Interviewer: The target is a Glyoxalase/Bleomycin resistance protein/Dioxygenase superfamily protein from Bacillota.

Target sequence: MLFQRIDTVFVLVPHLETAKGWYTKVLELPVLFEDVTNNRIVLKLGETPLTLWKTDTTYESNRPPHFNFFSEDIETAHSHLRNKGVTVEAIETYDSMSSFVFYDPFGNKLEVCSF

Starting nanobody: EVQLVESGGGLVQPGGSLRLSCAASGFTFDEFAMYWVRQAPGKGLEWVATILANGDDTYYVDSVKGRFTISRDNAKKSLYLQMNSLRAEDTAVYYCARIAKSGEPKSENQVGGIYRGQGTLVTVSS

The two are predicted to dock like this:
Amino acid sequence: MLFQRIDTVFVLVPHLETAKGWYTKVLELPVLFEDVTNNRIVLKLGETPLTLWKTDTTYESNRPPHFNFFSEDIETAHSHLRNKGVTVEAIETYDSMSSFVFYDPFGNKLEVCSF
Amino acid sequence: EVQLVESGGGLVQPGGSLRLSCAASGFTFDEFAMYWVRQAPGKGLEWVATILANGDDTYYVDSVKGRFTISRDNAKKSLYLQMNSLRAEDTAVYYCARIAKSGEPKSENQVGGIYRGQGTLVTVSS
């Protein structure tokens, strides 16, 4: 196969240092490395890292999630974010999968699932 | 219906200060992170600051960090922006905002996935 894996997922943010602070503090994703020259900070997330990418795009929060996080304990993940003051939606369950949406401080729409 | 009403804008000299206020109604204010966004003439909306629902965690765009302070009073359902050391590039219409969650009804005050008010104009000029 020519395409072997997804190497990273991108989250577009308006400012790297502010985004780094939130993602490391609230989502508890450690920094793997910073590539300031290319406006990117790479965060550790299992086997596929999450890359914060600085952009000057117009603020918008209605874009669908490009990926989702997996959590074995979605109730604890939901409570953790809510207790941190993050805007969260209710957990929804369909068949054997549960999920909820939450929003980062810049309005990026993110999703957690469990199955 | 979600309503947000901004006030406190005006004309100020460079280096001056203003305090913006936002009165919120029609939703459970203390369950939402709140935002200030701004729009300079001829430009799109720019994120300025965020305060999480509990009022303890704040985030700022680098250009205002150290000069602006976002705060909230959940009992009064109010959001504030203290703006110090104002510069010409801070000239904009400032909007108080919250995220429009999935499935919330569309309304005239909803733009780009956020609810916002009519805005308050801040002009920084000699």

Designer: All structures here are computer models, and the binding effects are predicted from them rather than measured.

Interviewer: The first design is S102→L in the binder's CDR3. The serine hydrogen-bonds to target E89 and K109. What happens?

Designer: Predicted affinity falls sharply. No reliable binding position emerges, so I can only infer that the serine's hydroxyl is missed.

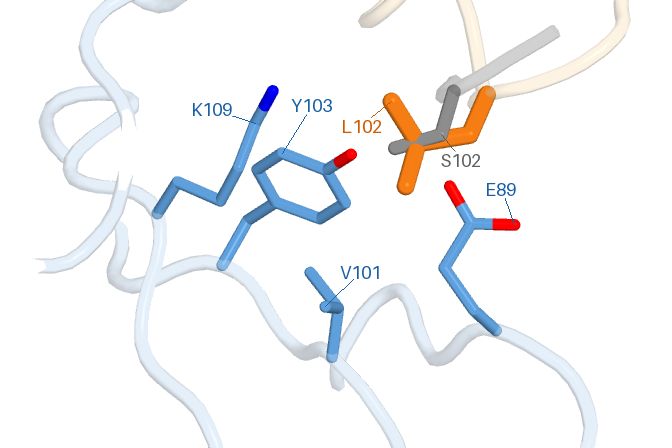
S102→L near target E89, V101, Y103 and K109, with the old side chain gray, the new one orange and target residues blue. Only one of the repeated predictions is pictured each time, with dashes for its possible hydrogen bonds; the text goes by what most predictions agree on, which may be fewer bonds.

Interviewer: And K101→P? The lysine rests against target E89 and hydrogen-bonds to the V88 backbone.

Designer: That is predicted to destabilize the complex greatly, and the binder cannot be placed with confidence. Proline cannot donate that bond and may distort the loop.

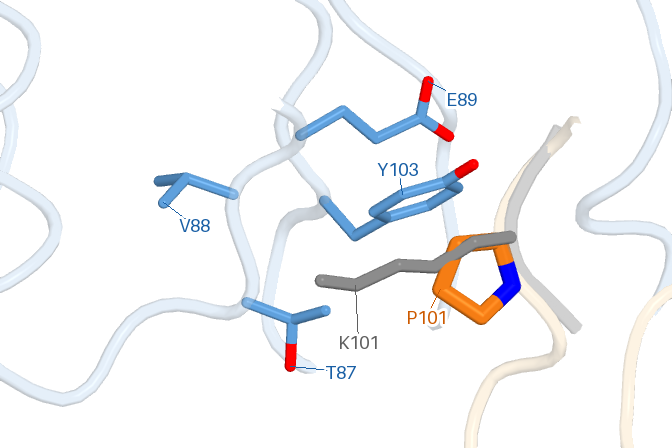
K101→P beside target T87, V88, E89 and Y103.

Interviewer: In CDR2, T50 touches target P105 and hydrogen-bonds to its backbone. What about T50→Q?

Designer: Predicted binding is reduced. Glutamine keeps the contact without the bond. Binder Y35 and W47 gain bonds to that backbone, while binder Y59 loses touch with P105. The flexible amide may fit poorly here.

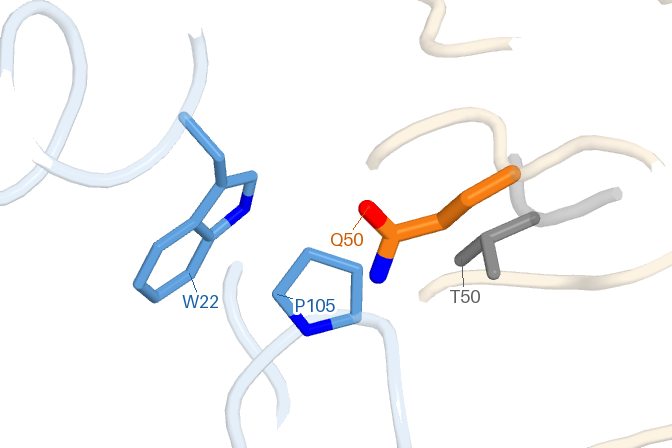
T50→Q with target W22 and P105.

Interviewer: Next is I114→W in CDR3, where isoleucine lies against target Y59.

Designer: Predicted affinity rises, and this becomes the parent sequence. Tryptophan instead meets target F106 and G107, and binder I99 also reaches G107. The broad ring probably covers this patch better.

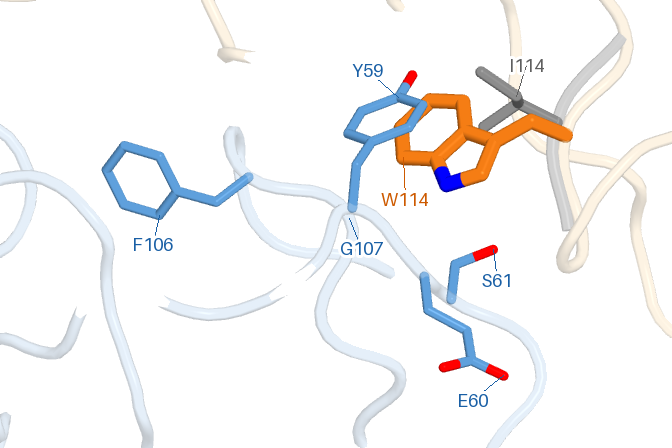
I114→W among target Y59, S61, F106 and G107.

Interviewer: How does D57→Y/I99→M fare? D57 forms a salt bridge with target K25, and I99 contacts target Y103 and G107.

Designer: Predicted binding is greatly reduced. Tyrosine gives up the bridge and only grazes target K84. Methionine adds contact with target S61, but binder G112 loses its backbone bond there. Either mutation could be responsible.

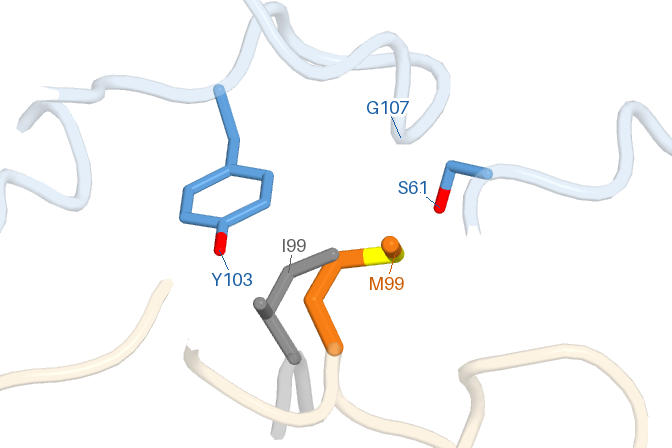
I99→M with target S61, Y103 and G107.

Interviewer: What about L52→F, at a CDR2 leucine touching target G85?

Designer: Predicted binding is essentially unchanged, so leucine stays. The ring adds target W22, V86 and P105, but binder A53 loses its backbone bond to G85, and binder D57 its salt bridge. Gains and losses seem to cancel.

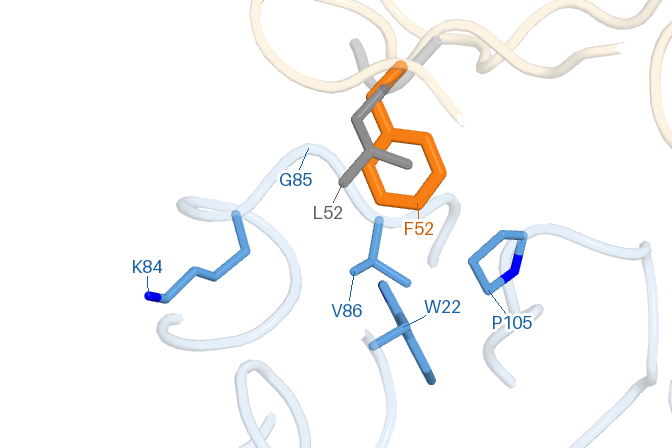
L52→F among target W22, G85, V86 and P105.

Interviewer: The backbone of binder G113 hydrogen-bonds to target S61. What does G113→A do?

Designer: It is predicted to destabilize the complex. Alanine makes no lasting contact, and neighboring G112 also loses its bond to S61. This stretch may need a backbone shape that favors glycine.

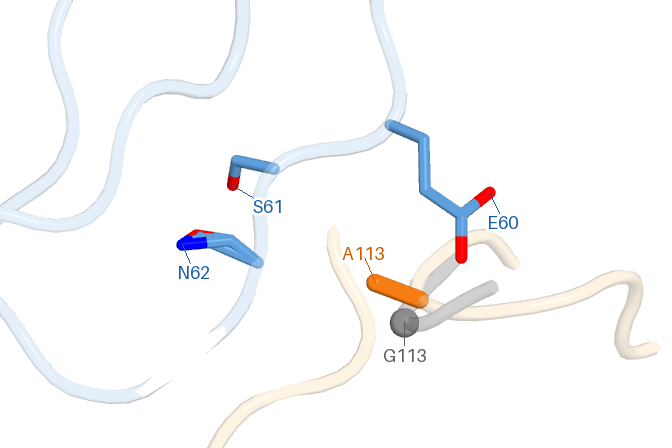
G113→A beside target E60, S61 and N62.

Interviewer: Then comes I99→V/K106→E in CDR3. I99 touches target Y103 and G107, while binder K106 has no consistent partner.

Designer: Predicted binding is improved, and both mutations join the parent sequence. Valine keeps Y103 but drops G107, and glutamate finds no consistent partner either. The contacts don't explain the gain, and neither mutation can be credited alone.

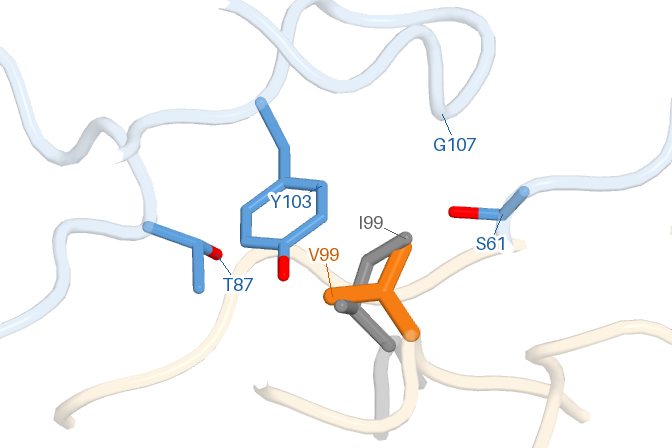
I99→V with target S61, T87, Y103 and G107.

Interviewer: And T50→R/S102→K? The threonine bonds to the target's P105 backbone, the serine to its E89 and K109.

Designer: Predicted affinity falls steeply, with no dependable arrangement of the complex. Two long, positive side chains may crowd the interface, and lysine could repel K109, but their effects can't be separated.

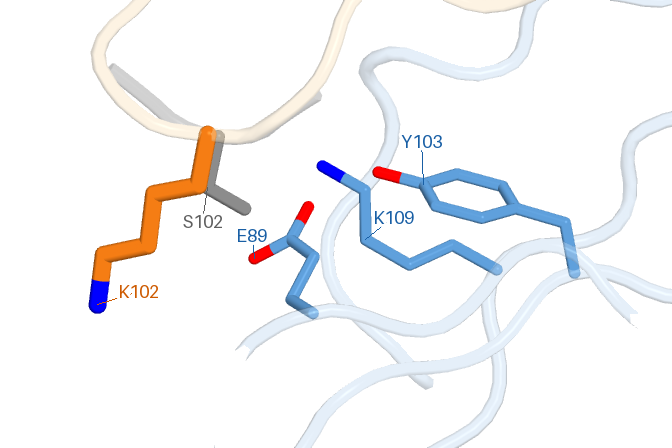
S102→K near target E89, Y103 and K109.

Interviewer: In CDR1, Y35 hydrogen-bonds to the target's D104 backbone and contacts P105 and F106. What follows from Y35→V?

Designer: Predicted affinity holds about level, and tyrosine stays. Valine merely brushes P105, and binder D62 loses a bond to target H15. The contacts don't show why these losses are tolerated.

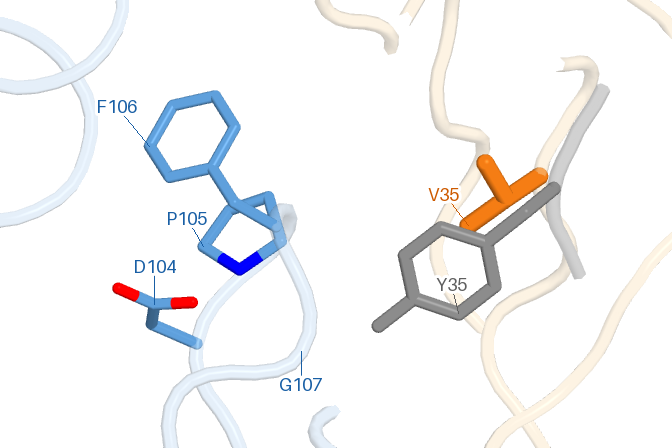
Y35→V beside target D104, P105, F106 and G107.

Interviewer: What of G112→N, where glycine bonds backbone to backbone with target S61?

Designer: Predicted binding is about the same, so the parent sequence stands. Asparagine keeps that bond and adds contact with target E60, suggesting there is room for a side chain.

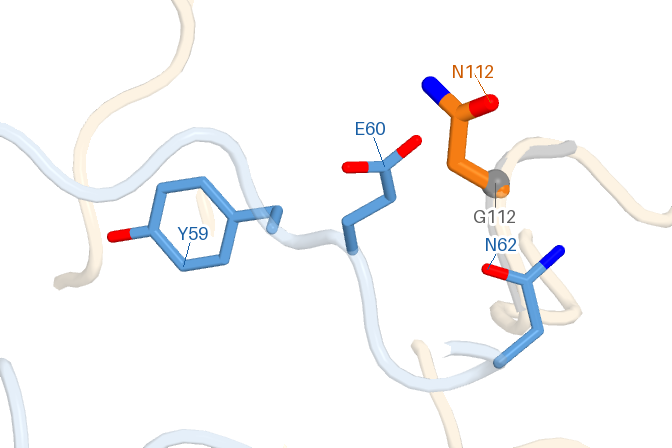
G112→N near target Y59, E60 and N62.

Interviewer: Next is E31→D/N54→I. E31 grazes target T87, and N54 skims target N83, K84 and G85.

Designer: The pair leaves predicted binding effectively unchanged and isn't kept. Aspartate lightly touches target R82 and T87, while isoleucine settles against G85. Both positions seem peripheral.

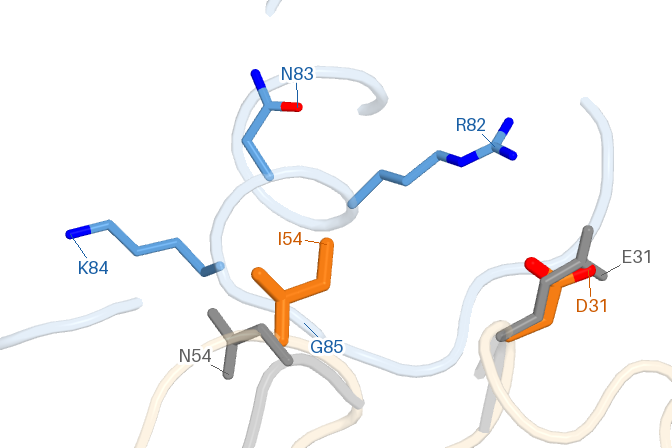
E31→D/N54→I with target R82, N83, K84 and G85.

Interviewer: S102→L comes up again, on the current parent sequence. The serine still bonds to target E89 and K109.

Designer: Predicted affinity falls, though less steeply than before. Leucine keeps the backbone bond to E89 and lies against both residues, but the side-chain bonds vanish. Nonpolar contact is probably a poor substitute beside these charges.

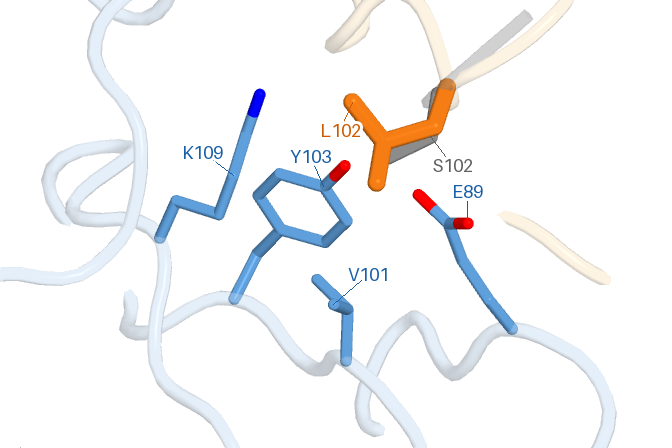
S102→L beside target E89, V101, Y103 and K109.

Interviewer: How about T50→Y, replacing the threonine that touches target P105 and bonds to its backbone?

Designer: It is predicted to stabilize the complex and enters the parent sequence. Tyrosine lies against P105 and target W22, hydrogen-bonding to the latter. Binder W47 gains a bond to the P105 backbone, amid other nearby gains and losses. Glutamine also shifted that bond to W47, so reaching W22 is the likelier advantage.

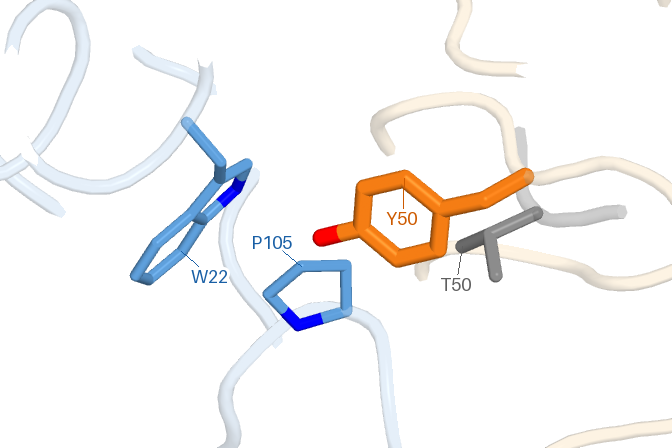
T50→Y with target W22 and P105.

Interviewer: Binder W114 now contacts target S61, F106 and G107. What does W114→F do?

Designer: There is no clear change in predicted affinity, and tryptophan remains. Phenylalanine keeps S61 and G107 without F106, so a smaller aromatic ring apparently suffices.

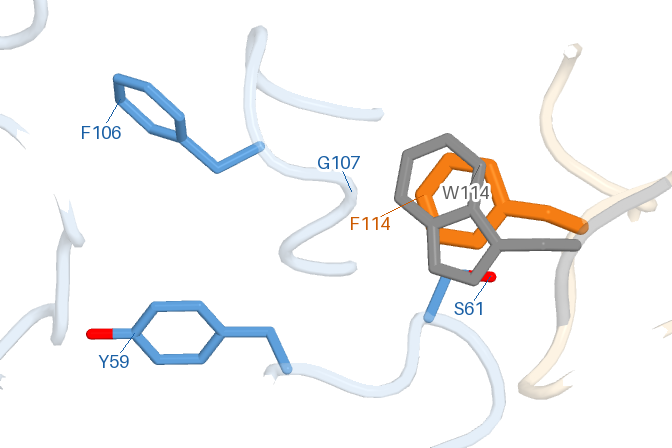
W114→F among target Y59, S61, F106 and G107.

Interviewer: And D57→E, at the aspartate that touches target K25 and forms a salt bridge with it?

Designer: Predicted binding is practically unchanged, so aspartate stays. Glutamate preserves both interactions, suggesting that charge matters more than length.

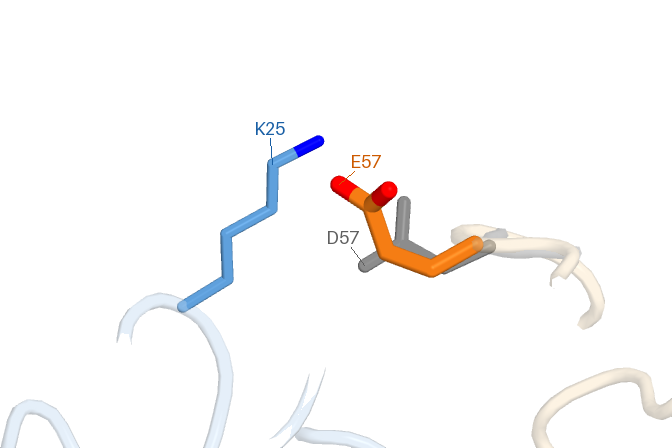
D57→E beside target K25.

Interviewer: Which design comes out best overall?

Designer: The one carrying T50→Y/I99→V/K106→E/I114→W. Its predicted binding is greatly improved over the start, and its interface is modelled with confidence.

Final sequence: EVQLVESGGGLVQPGGSLRLSCAASGFTFDEFAMYWVRQAPGKGLEWVAYILANGDDTYYVDSVKGRFTISRDNAKKSLYLQMNSLRAEDTAVYYCARVAKSGEPESENQVGGWYRGQGTLVTVSS

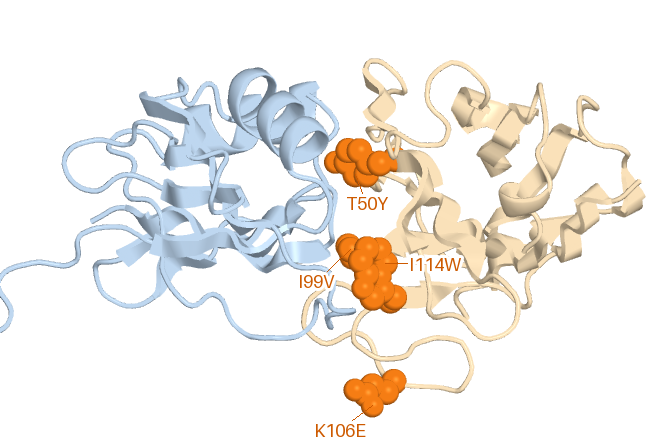
The whole final complex, with the target pale blue, the binder pale orange and side chains that differ from the start as orange spheres.

Interviewer: So what does this target want from a binder?

Designer: The predictions favor aromatic rings at two binder positions: tyrosine at 50, against target W22 and P105, and tryptophan or phenylalanine at 114, against target S61 and G107. They also favor binder V99 and E106, though only as a pair is there evidence for them.

For polar contacts, they favor keeping binder K101 at the target's V88 backbone, a small hydroxyl at 102 for target E89 and K109, and glycine at 113 for target S61. Either acidic residue at 57 suits target K25. Binder positions 31, 35, 52, 54 and 112 tolerate the substitutions tried.

The changes to avoid, by these predictions, are proline at 101, leucine at 102, alanine at 113 and glutamine at 50, along with the pairs D57→Y/I99→M and T50→R/S102→K.